# Side-chain recognition between a nanobody and a core-binding domain

The starting design is a 114-residue nanobody set against a largely helical surface of a core-binding (CB) domain-containing protein from Hyphomicrobiaceae.

Target sequence: MRKFNAENERVKRGYIDFLRHADGKSEATIDKCAAALNRFEESTGFKPFKNFYIEQAKRFKLKLERSRNPNSGEPLSVATRGATRRLVKVFFKWLAFRPGCRSKIHPADAEYFNLTAKDKAVAHAL

Starting nanobody: QVQLVETGGGLVQPGGSLRLSCTASGFTGRISVATWYRQAPGKQRELVAVIIGRDGLTNYTDSVRGRFTISRDNTKNMVYLQMNSLKPEDTAVYYCNVDEEDSWGQGTQVTVSS

Backbone model:
């Protein structure tokens, strides 16, 4: 059974519209953003974006470090993990402007996606 | 490789104003998101202001709202921070970041004291 969150789908449509029309991003960039958001949603069990809290970012970073390419079996590259994390971070900076989310999400909450010394130590051990 | 250069800092009295500039060299294309951060001695770097999207949506940390204004000029790949009504607690090194690149400039020192 595929999980989804109807409110999150509406939010993602708004973000994709913003990327395409207000920010002028290419379809390839939009596809990467959509994939990054799907990875984040999977890591939270599809909880509403507007209820974001710091532990969700911690779990997401950990899951990224443990992710593997399904074809090669190799860990995702450092570049791919970095890009995915940054795409989700930009999304949360945007989300802080969305009506209905402004009282729950502050742009500084996006900083929870930054790698800490502990995050880097975990990546090294894997 | 993107290089960021912050300028416009200095020593100013409380109530004064400064305008910070950030130049993104080596960057090709339009800046989609720009963020000013600051770091006071002994503290972690904190977000001050963000501008996002072609329409220039802005937001600020609460301690600077109404006093600071972030802006940009995409024709020059420049980002600005107009700081008015400066207070001693605004003393910090100010850094810019564009499009969440992992590159950081040296920052520009802002000191507010009498």
């Amino acid at each position: 059974m595929r999980k989804f969150n109807a409110e999150n789908e509406r939010v993602k449509r708004g973000y994709i519209d913003f990327l395409r029309h207000a920010d002028g991003k290419s379809e390839a960039t939009i596809d990467k953003c959509a994939a990054a958001l799907n990875r984040f949603e999977e890591s939270t069990g599809f909880k509403p974006f507007k209820n974001f809290y710091i532990e969700q970012a911690k779990r997401f970073k950990l899951k990224l470090e443990r992710s593997r390419n399904p074809n090669s079996g190799e860990p995702l590259s450092v570049a791919t993990r970095g890009a995915t994390r940054r795409l989700v971070k930009v999304f949360f900076k945007w989300l802080a402007f969305r009506p209905g989310c402004r009282s729950k999400i502050h742009p500084a909450d996006a900083e929870y996606f930054n790698l800490t010394a502990k995050d880097k130590a975990v990546a090294h051990a894997l | 490789q993107v290089q960021l250069v912050e300028t416009g800092g200095g020593l100013v009295q409380p109530g004064g104003s400064l305008r910070l500039s950030c130049t993104a060299s080596g960057f090709t294309g339009r800046i989609s998101v720009a963020t000013w951060y600051r770091q006071a001695p002994g503290k972690q770097r904190e977000l001050v202001a963000v501008i996002i999207g072609r329409d220039g949506l802005t937001n600020y940390t609460d301690s600077v709202r109404g006093r600071f204004t972030i802006s940009r000029d995409n024709t020059k790949n420049m980002v600005y921070l107009q700081m008015n009504s400066l207070k001693p607690e605004d003393t910090a090194v100010y850094y810019c970041n564009v499009d969440e690149e992992d590159s950081w400039g040296q920052g520009t020192q802002v000191t507010v004291s009498s």

Residues are numbered sequentially along each chain, not by an antibody scheme. All structures and binding changes described here are computed, not measured.

The nanobody's CDR2 lies over target F18, W94, F97 and P107. CDR1 reaches target D23, K25, V90 and K93, while acidic CDR3 residues pair with target R86, K89 and K93. The framework also takes part, meeting target K93, H106, P107 and E111. Each step mutates the nanobody and is compared with the parent sequence, the best design up to that point.

Step 1. T35L and R54N replace a CDR1 threonine that hydrogen-bonds to target K93 and a CDR2 arginine that rests on target A22. Computed binding goes down sharply, and the variant has no dependable pose. Leucine cannot make the threonine's hydrogen bond, a possible cause, but this step does not separate the two mutations.

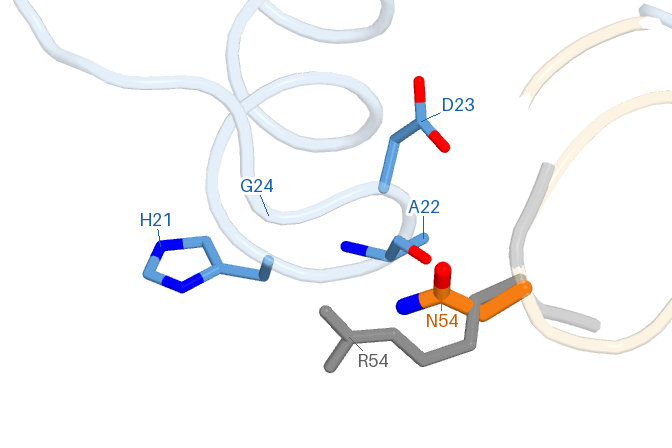
R54N, laid onto the earlier design's pose near target H21, A22, D23 and G24, with the old side chain gray, the new one orange and target residues blue. In every panel, a dashed line is a polar contact in that particular model; some don't hold up in repeat predictions, and the text doesn't count them.

Step 2. R54I changes the same arginine alone, again at its contact with target A22. Predicted binding is essentially unchanged, and the parent sequence stays. Isoleucine also leans on A22, suggesting that this contact needs only some hydrocarbon surface and no positive charge.

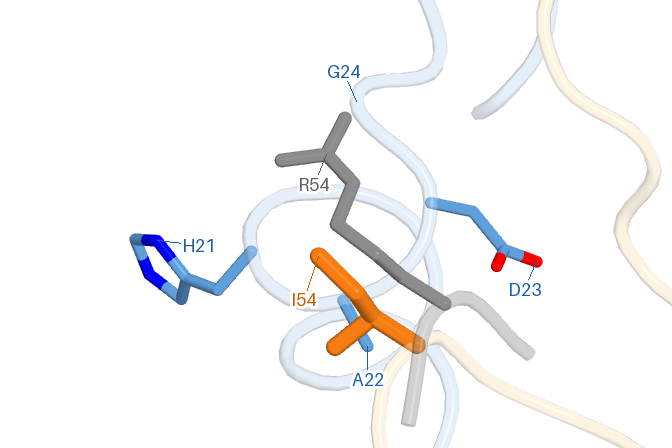
R54I beside target H21, A22, D23 and G24.

Step 3. R30N shortens a CDR1 residue that grazes target D23, while L57I reshapes a CDR2 leucine lying against target F97. The modelled interaction gets weaker, with no clear placement of the nanobody. Branching closer to the backbone may fit the aromatic ring less well, though losing the arginine could equally be responsible.

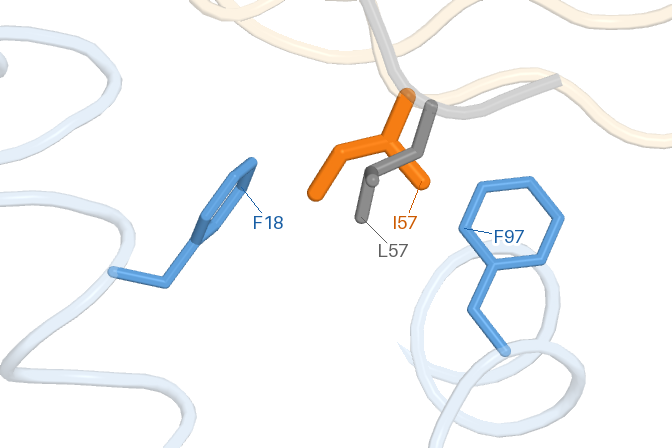
L57I with target F18 and F97.

Step 4. T35W puts tryptophan in place of the threonine bonded to target K93. The mutation is predicted to be severely damaging, and the pose becomes uncertain. An indole ring is far larger than threonine and lacks its hydroxyl, so it probably crowds the lysine while depriving it of a partner.

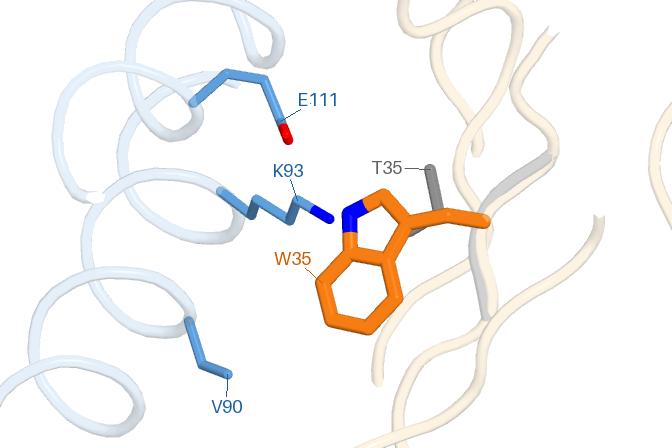
T35W, laid onto the earlier design's pose, with target V90, K93 and E111.

Step 5. D55T alters a CDR2 aspartate that has no consistent contact with the target. Predicted binding is reduced, and no reliable arrangement emerges. The contacts do not explain this, although an effect on the shape of the loop is possible.

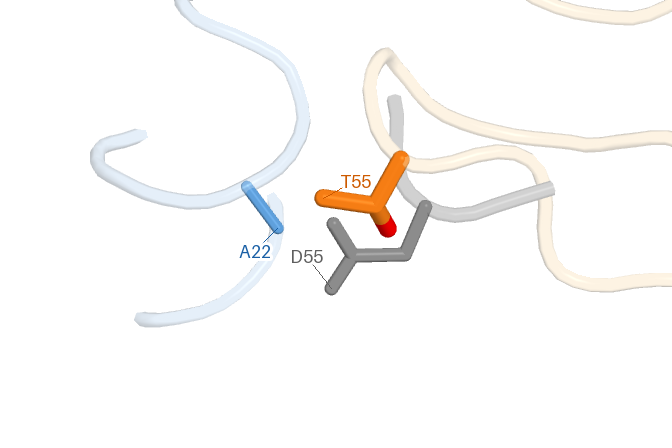
D55T near target A22.

Step 6. I52V removes one carbon from a CDR2 residue set against target F18, W94 and F97. Computed binding goes up, and the variant becomes the parent sequence. Valine keeps W94 and F97 but loses F18. Meanwhile CDR1 gains packing contacts: R30 with target D23, S32 with target F18, and V33 with target K93. The smaller side chain may let the neighbouring loop settle closer while still offering the aromatic rings a nonpolar surface.

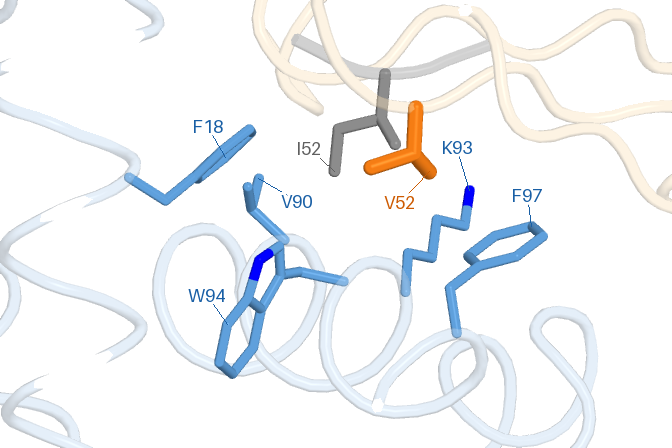
I52V among target F18, V90, K93, W94 and F97.

Step 7. T58W enlarges a CDR2 residue that only brushes target F97. The modelled interaction gets weaker. Tryptophan makes no more than the same glancing contact, so its bulk appears to bring no useful packing. The contacts leave the loss itself unexplained.

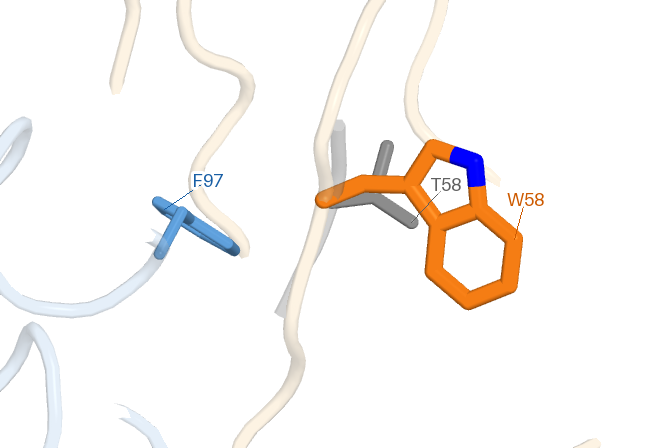
T58W near target F97.

Step 8. T35L, now on its own, replaces the hydrogen-bond partner of target K93. Predicted binding is greatly reduced, and the complex cannot be placed with confidence. This mutation could therefore have been enough to account for step 1. A larger, purely nonpolar side chain seems a poor neighbour for the lysine's charged amino group.

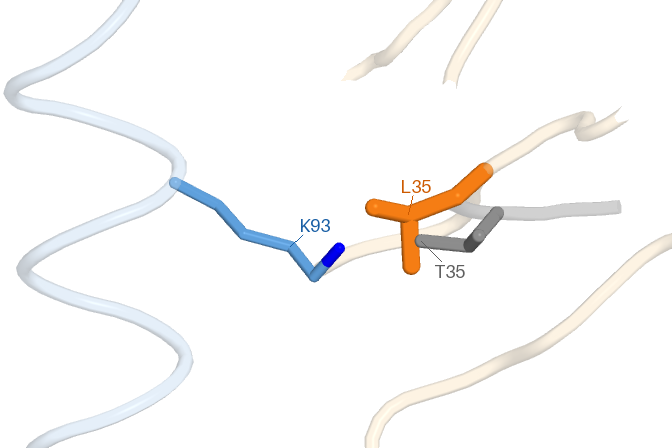
T35L beside target K93.

Step 9. L57V and N59D alter two CDR2 residues that lie on target F97, with N59 also touching target P107. Together they are predicted to be very damaging. Both new residues keep those partners, but framework L47 loses contact with target A108. A shorter side chain at 57 or a charge against nonpolar rings at 59 could be the cause, and the pair cannot distinguish them.

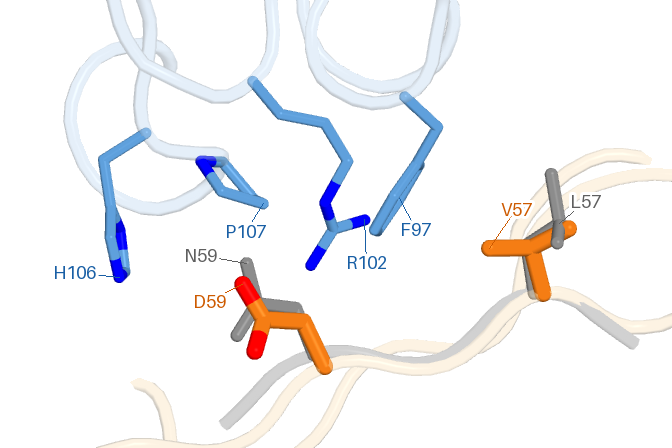
N59D and L57V with target F97, R102, H106 and P107.

Step 10. T35Y exchanges the threonine bonded to target K93 for another hydroxyl-bearing residue. Computed binding goes down steeply, leaving no trustworthy pose. Tyrosine holds its hydroxyl much farther from the backbone. Taken with leucine and tryptophan, this suggests that the site needs a small side chain with its polar group close in.

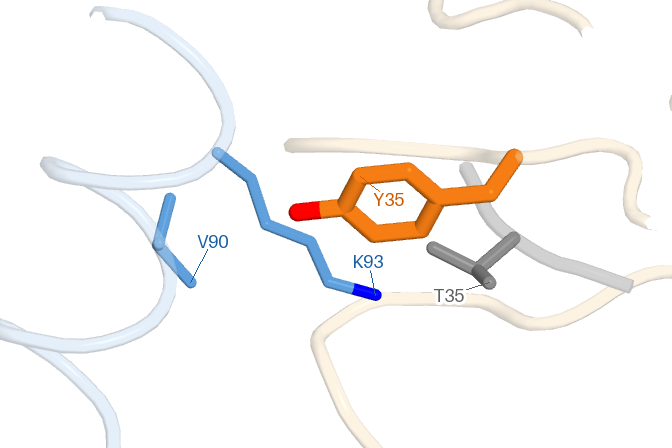
T35Y with target V90 and K93.

Step 11. N59T changes the residue on target F97 and P107, and D99T removes a CDR3 salt bridge to target K25. The modelled interaction gets much weaker. The new T59 keeps both partners, while T99 only skims target R86. Elsewhere, L47 gains target E111, E101 gains target R86, and D102 forms a salt bridge to target K120, but S32 loses target F18 and V50 loses target F97. The added contacts apparently fail to offset the lost bridge and aromatic packing, though neither mutation can be singled out.

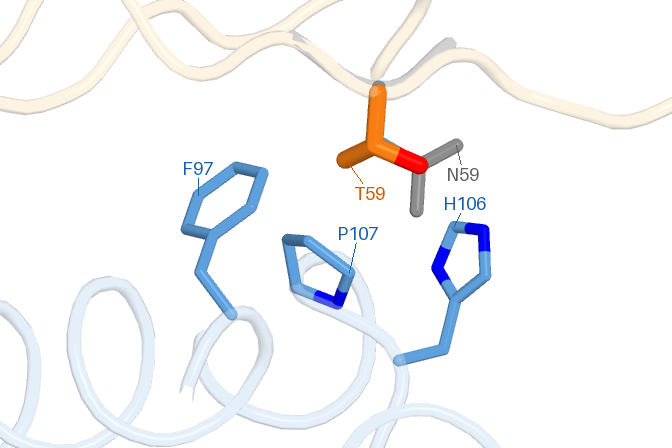
N59T with target F97, H106 and P107.

Step 12. R30Q is paired with L57V. In the parent sequence, R30 rests on target D23 and hydrogen-bonds through backbone to target K25, while L57 covers target F97. Predicted binding is strongly reduced, and the docking is uncertain. Glutamine removes a positive charge near an aspartate and valine has less reach than leucine, so either might contribute.

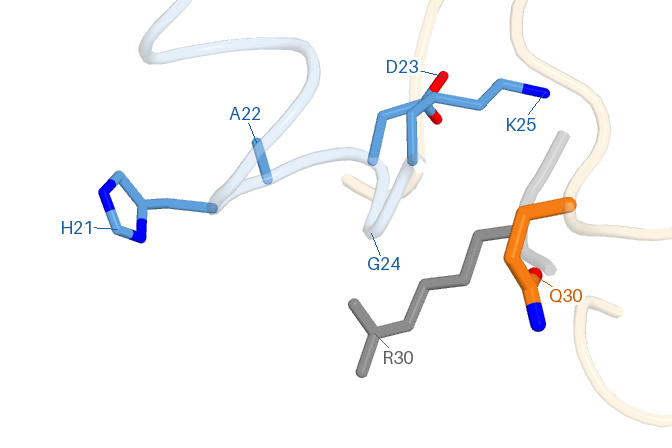
R30Q near target H21, A22, D23, G24 and K25.

Step 13. V33I adds one carbon to a CDR1 residue lying against target K93. Computed binding goes down by a wide margin. Isoleucine keeps K93 and also reaches target V90, so the contacts alone do not account for the loss. The space may be too tight, with the extra carbon disturbing the fit around it.

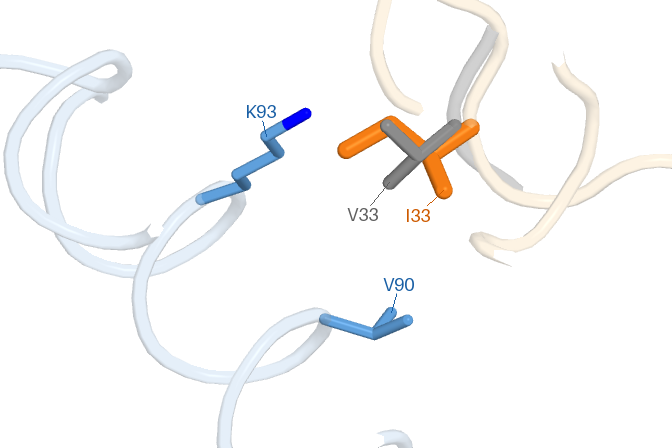
V33I with target V90 and K93.

Step 14. S32M and E100F replace two polar residues. In CDR1, S32 touches target F18 and hydrogen-bonds to target D23. In CDR3, E100 lies against target R86, K89, V90 and K93 and forms salt bridges with both lysines, but is also near the like charge of target E111. Predicted binding is greatly improved, and both mutations enter the parent sequence. M32 lies on target F18 and A22. F100 nestles among target K25, T29, C33, L87 and V90, with a backbone hydrogen bond to target R86. The nanobody's V33 gains target V90 and L47 gains target E111, while R30 loses its packing on target D23. Burying nonpolar surface and relieving charge repulsion probably outweigh the lost polar bonds, but the credit belongs to the pair.

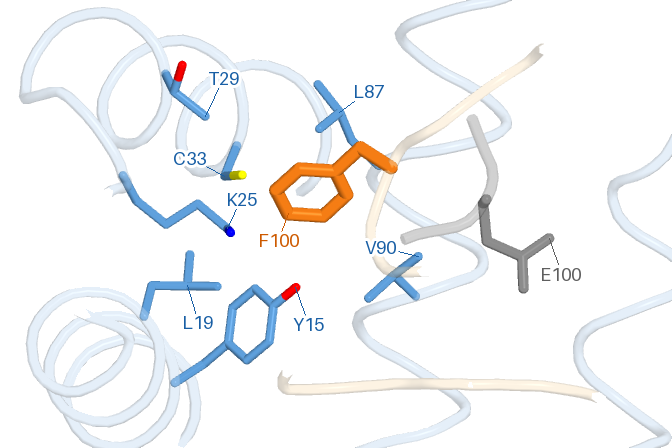
E100F among target Y15, L19, K25, T29, C33, L87 and V90.

Step 15. V33F enlarges the valine now touching target F18, V90 and K93, and F100Y adds a hydroxyl to the ring lodged among target K25, T29, C33, L87 and V90. The combination is predicted to be highly damaging and yields no convincing pose. Crowding at nanobody position 33 would agree with step 13, although burying a hydroxyl at 100 could also be costly.

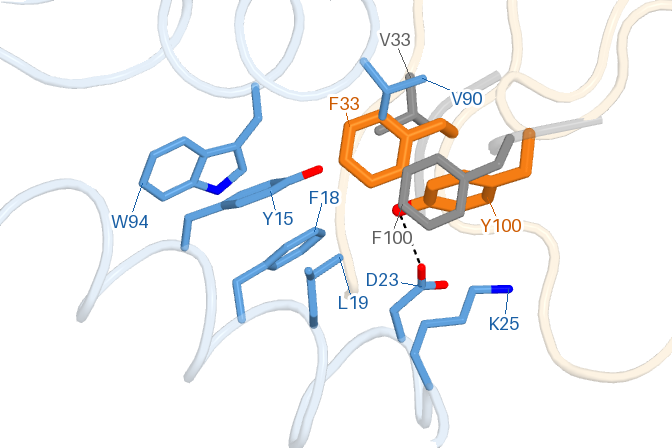
F100Y and V33F with target Y15, F18, L19, D23, K25, V90 and W94.

Step 16. N59G deletes the side chain that rests on target F97 and P107. The mutation is predicted to be tolerated, with no clear gain, so the parent sequence keeps asparagine. Glycine retains only a faint contact with F97. The asparagine's packing thus seems to contribute little, which argues against simple loss of that packing as the explanation for steps 9 and 11.

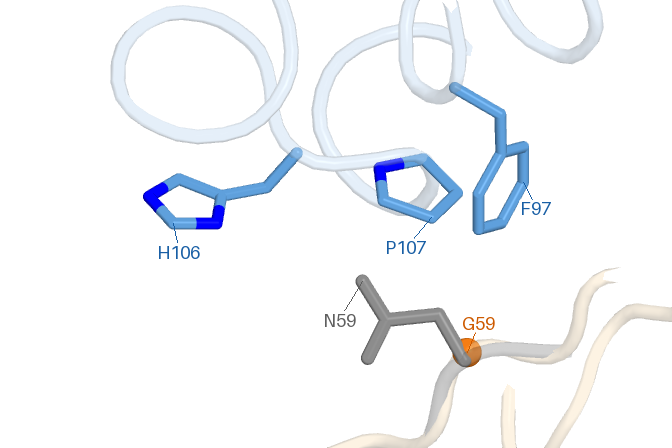
N59G with target F97, H106 and P107.

Step 17. G29A adds a methyl group to a CDR1 glycine in light contact with target A22, D23 and G24. The modelled interaction gets weaker, even though alanine now rests on G24. Glycine may permit a backbone shape or a close approach to this target loop that a side chain hinders.

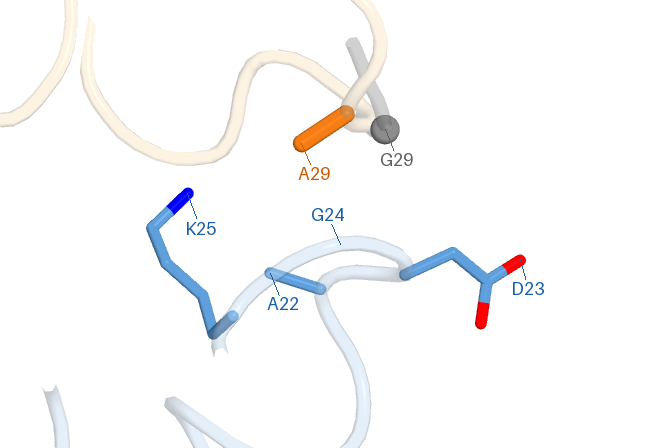
G29A beside target A22, D23, G24 and K25.

Step 18. V52T and L57V change two CDR2 residues on target F97, with V52 in this parent sequence also touching target F18 and W94. Computed binding goes down markedly, and the pose is poorly defined. Threonine matches valine in shape but would put a hydroxyl among aromatic rings, a plausible penalty. However, L57V has accompanied a large loss with each of its partners and may be responsible itself.

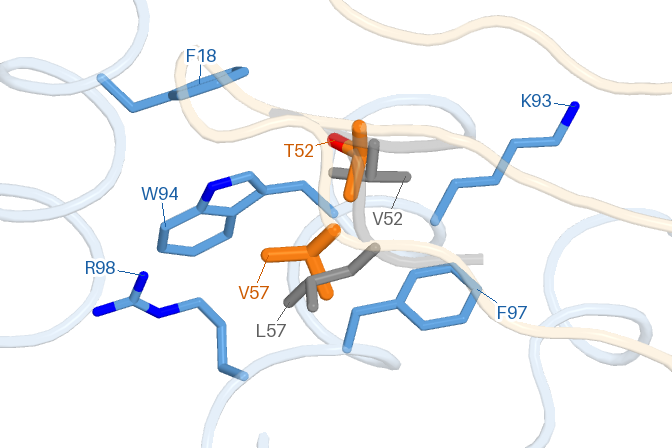
V52T and L57V with target F18, K93, W94, F97 and R98.

Step 19. G29K places a long, charged side chain by target A22, D23 and G24, while V50W enlarges a CDR2 valine lying on target F97 and P107. Predicted binding is much reduced, with no secure placement of the nanobody. Both mutations add bulk where a small residue already meets the target, so crowding at either site is a reasonable inference.

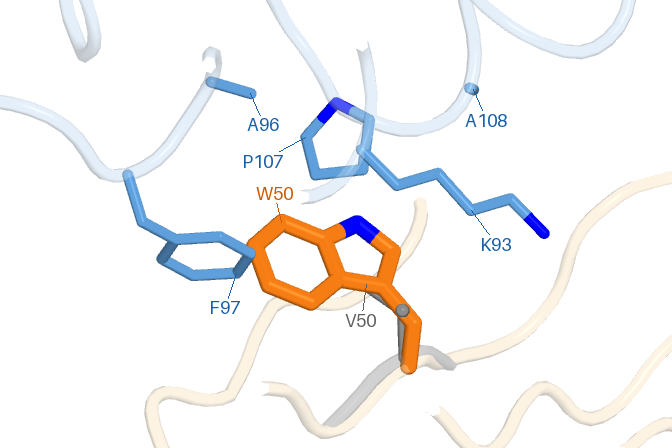
V50W, laid onto the earlier design's pose, with target K93, A96, F97, P107 and A108.

The best design is the one from step 14, carrying S32M, I52V and E100F. Its predicted binding is greatly improved over the start, and its interface is modelled with confidence.

Final nanobody: QVQLVETGGGLVQPGGSLRLSCTASGFTGRIMVATWYRQAPGKQRELVAVIVGRDGLTNYTDSVRGRFTISRDNTKNMVYLQMNSLKPEDTAVYYCNVDFEDSWGQGTQVTVSS

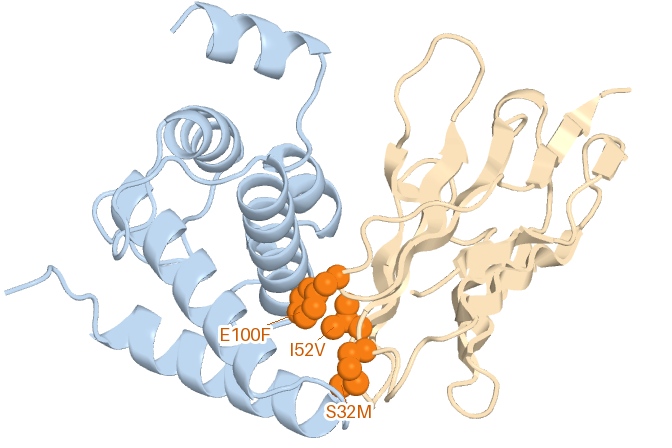
The whole final complex, with the target pale blue, the nanobody pale orange and the side chains that differ from the start as orange spheres.

For this target, the predictions favor closely fitted nonpolar side chains around a small polar core. Nanobody V52 suits the aromatic patch of target F18, W94 and F97, flanked by V50 and L57. As a pair, M32 and F100 cover target F18 and A22 and the pocket lined by target T29, C33, L87 and V90. Target K93 is best met by nanobody T35, supported by a hydrogen bond from Y37, with nothing larger than valine at 33. At the edges, the best design keeps salt bridges from D99 to target K25 and from D102 to target R86.

The predictions weigh against bulk at nanobody positions 33, 35 and 58, and against replacing G29 or D55. Changes to R30, V50 and L57 were tried only in pairs, so the case for keeping them is less certain. Isoleucine at 54 and glycine at 59 are predicted to be tolerated. An added contact is not enough on its own: the favored side chains are those that appear to fit the available space without displacing their neighbours.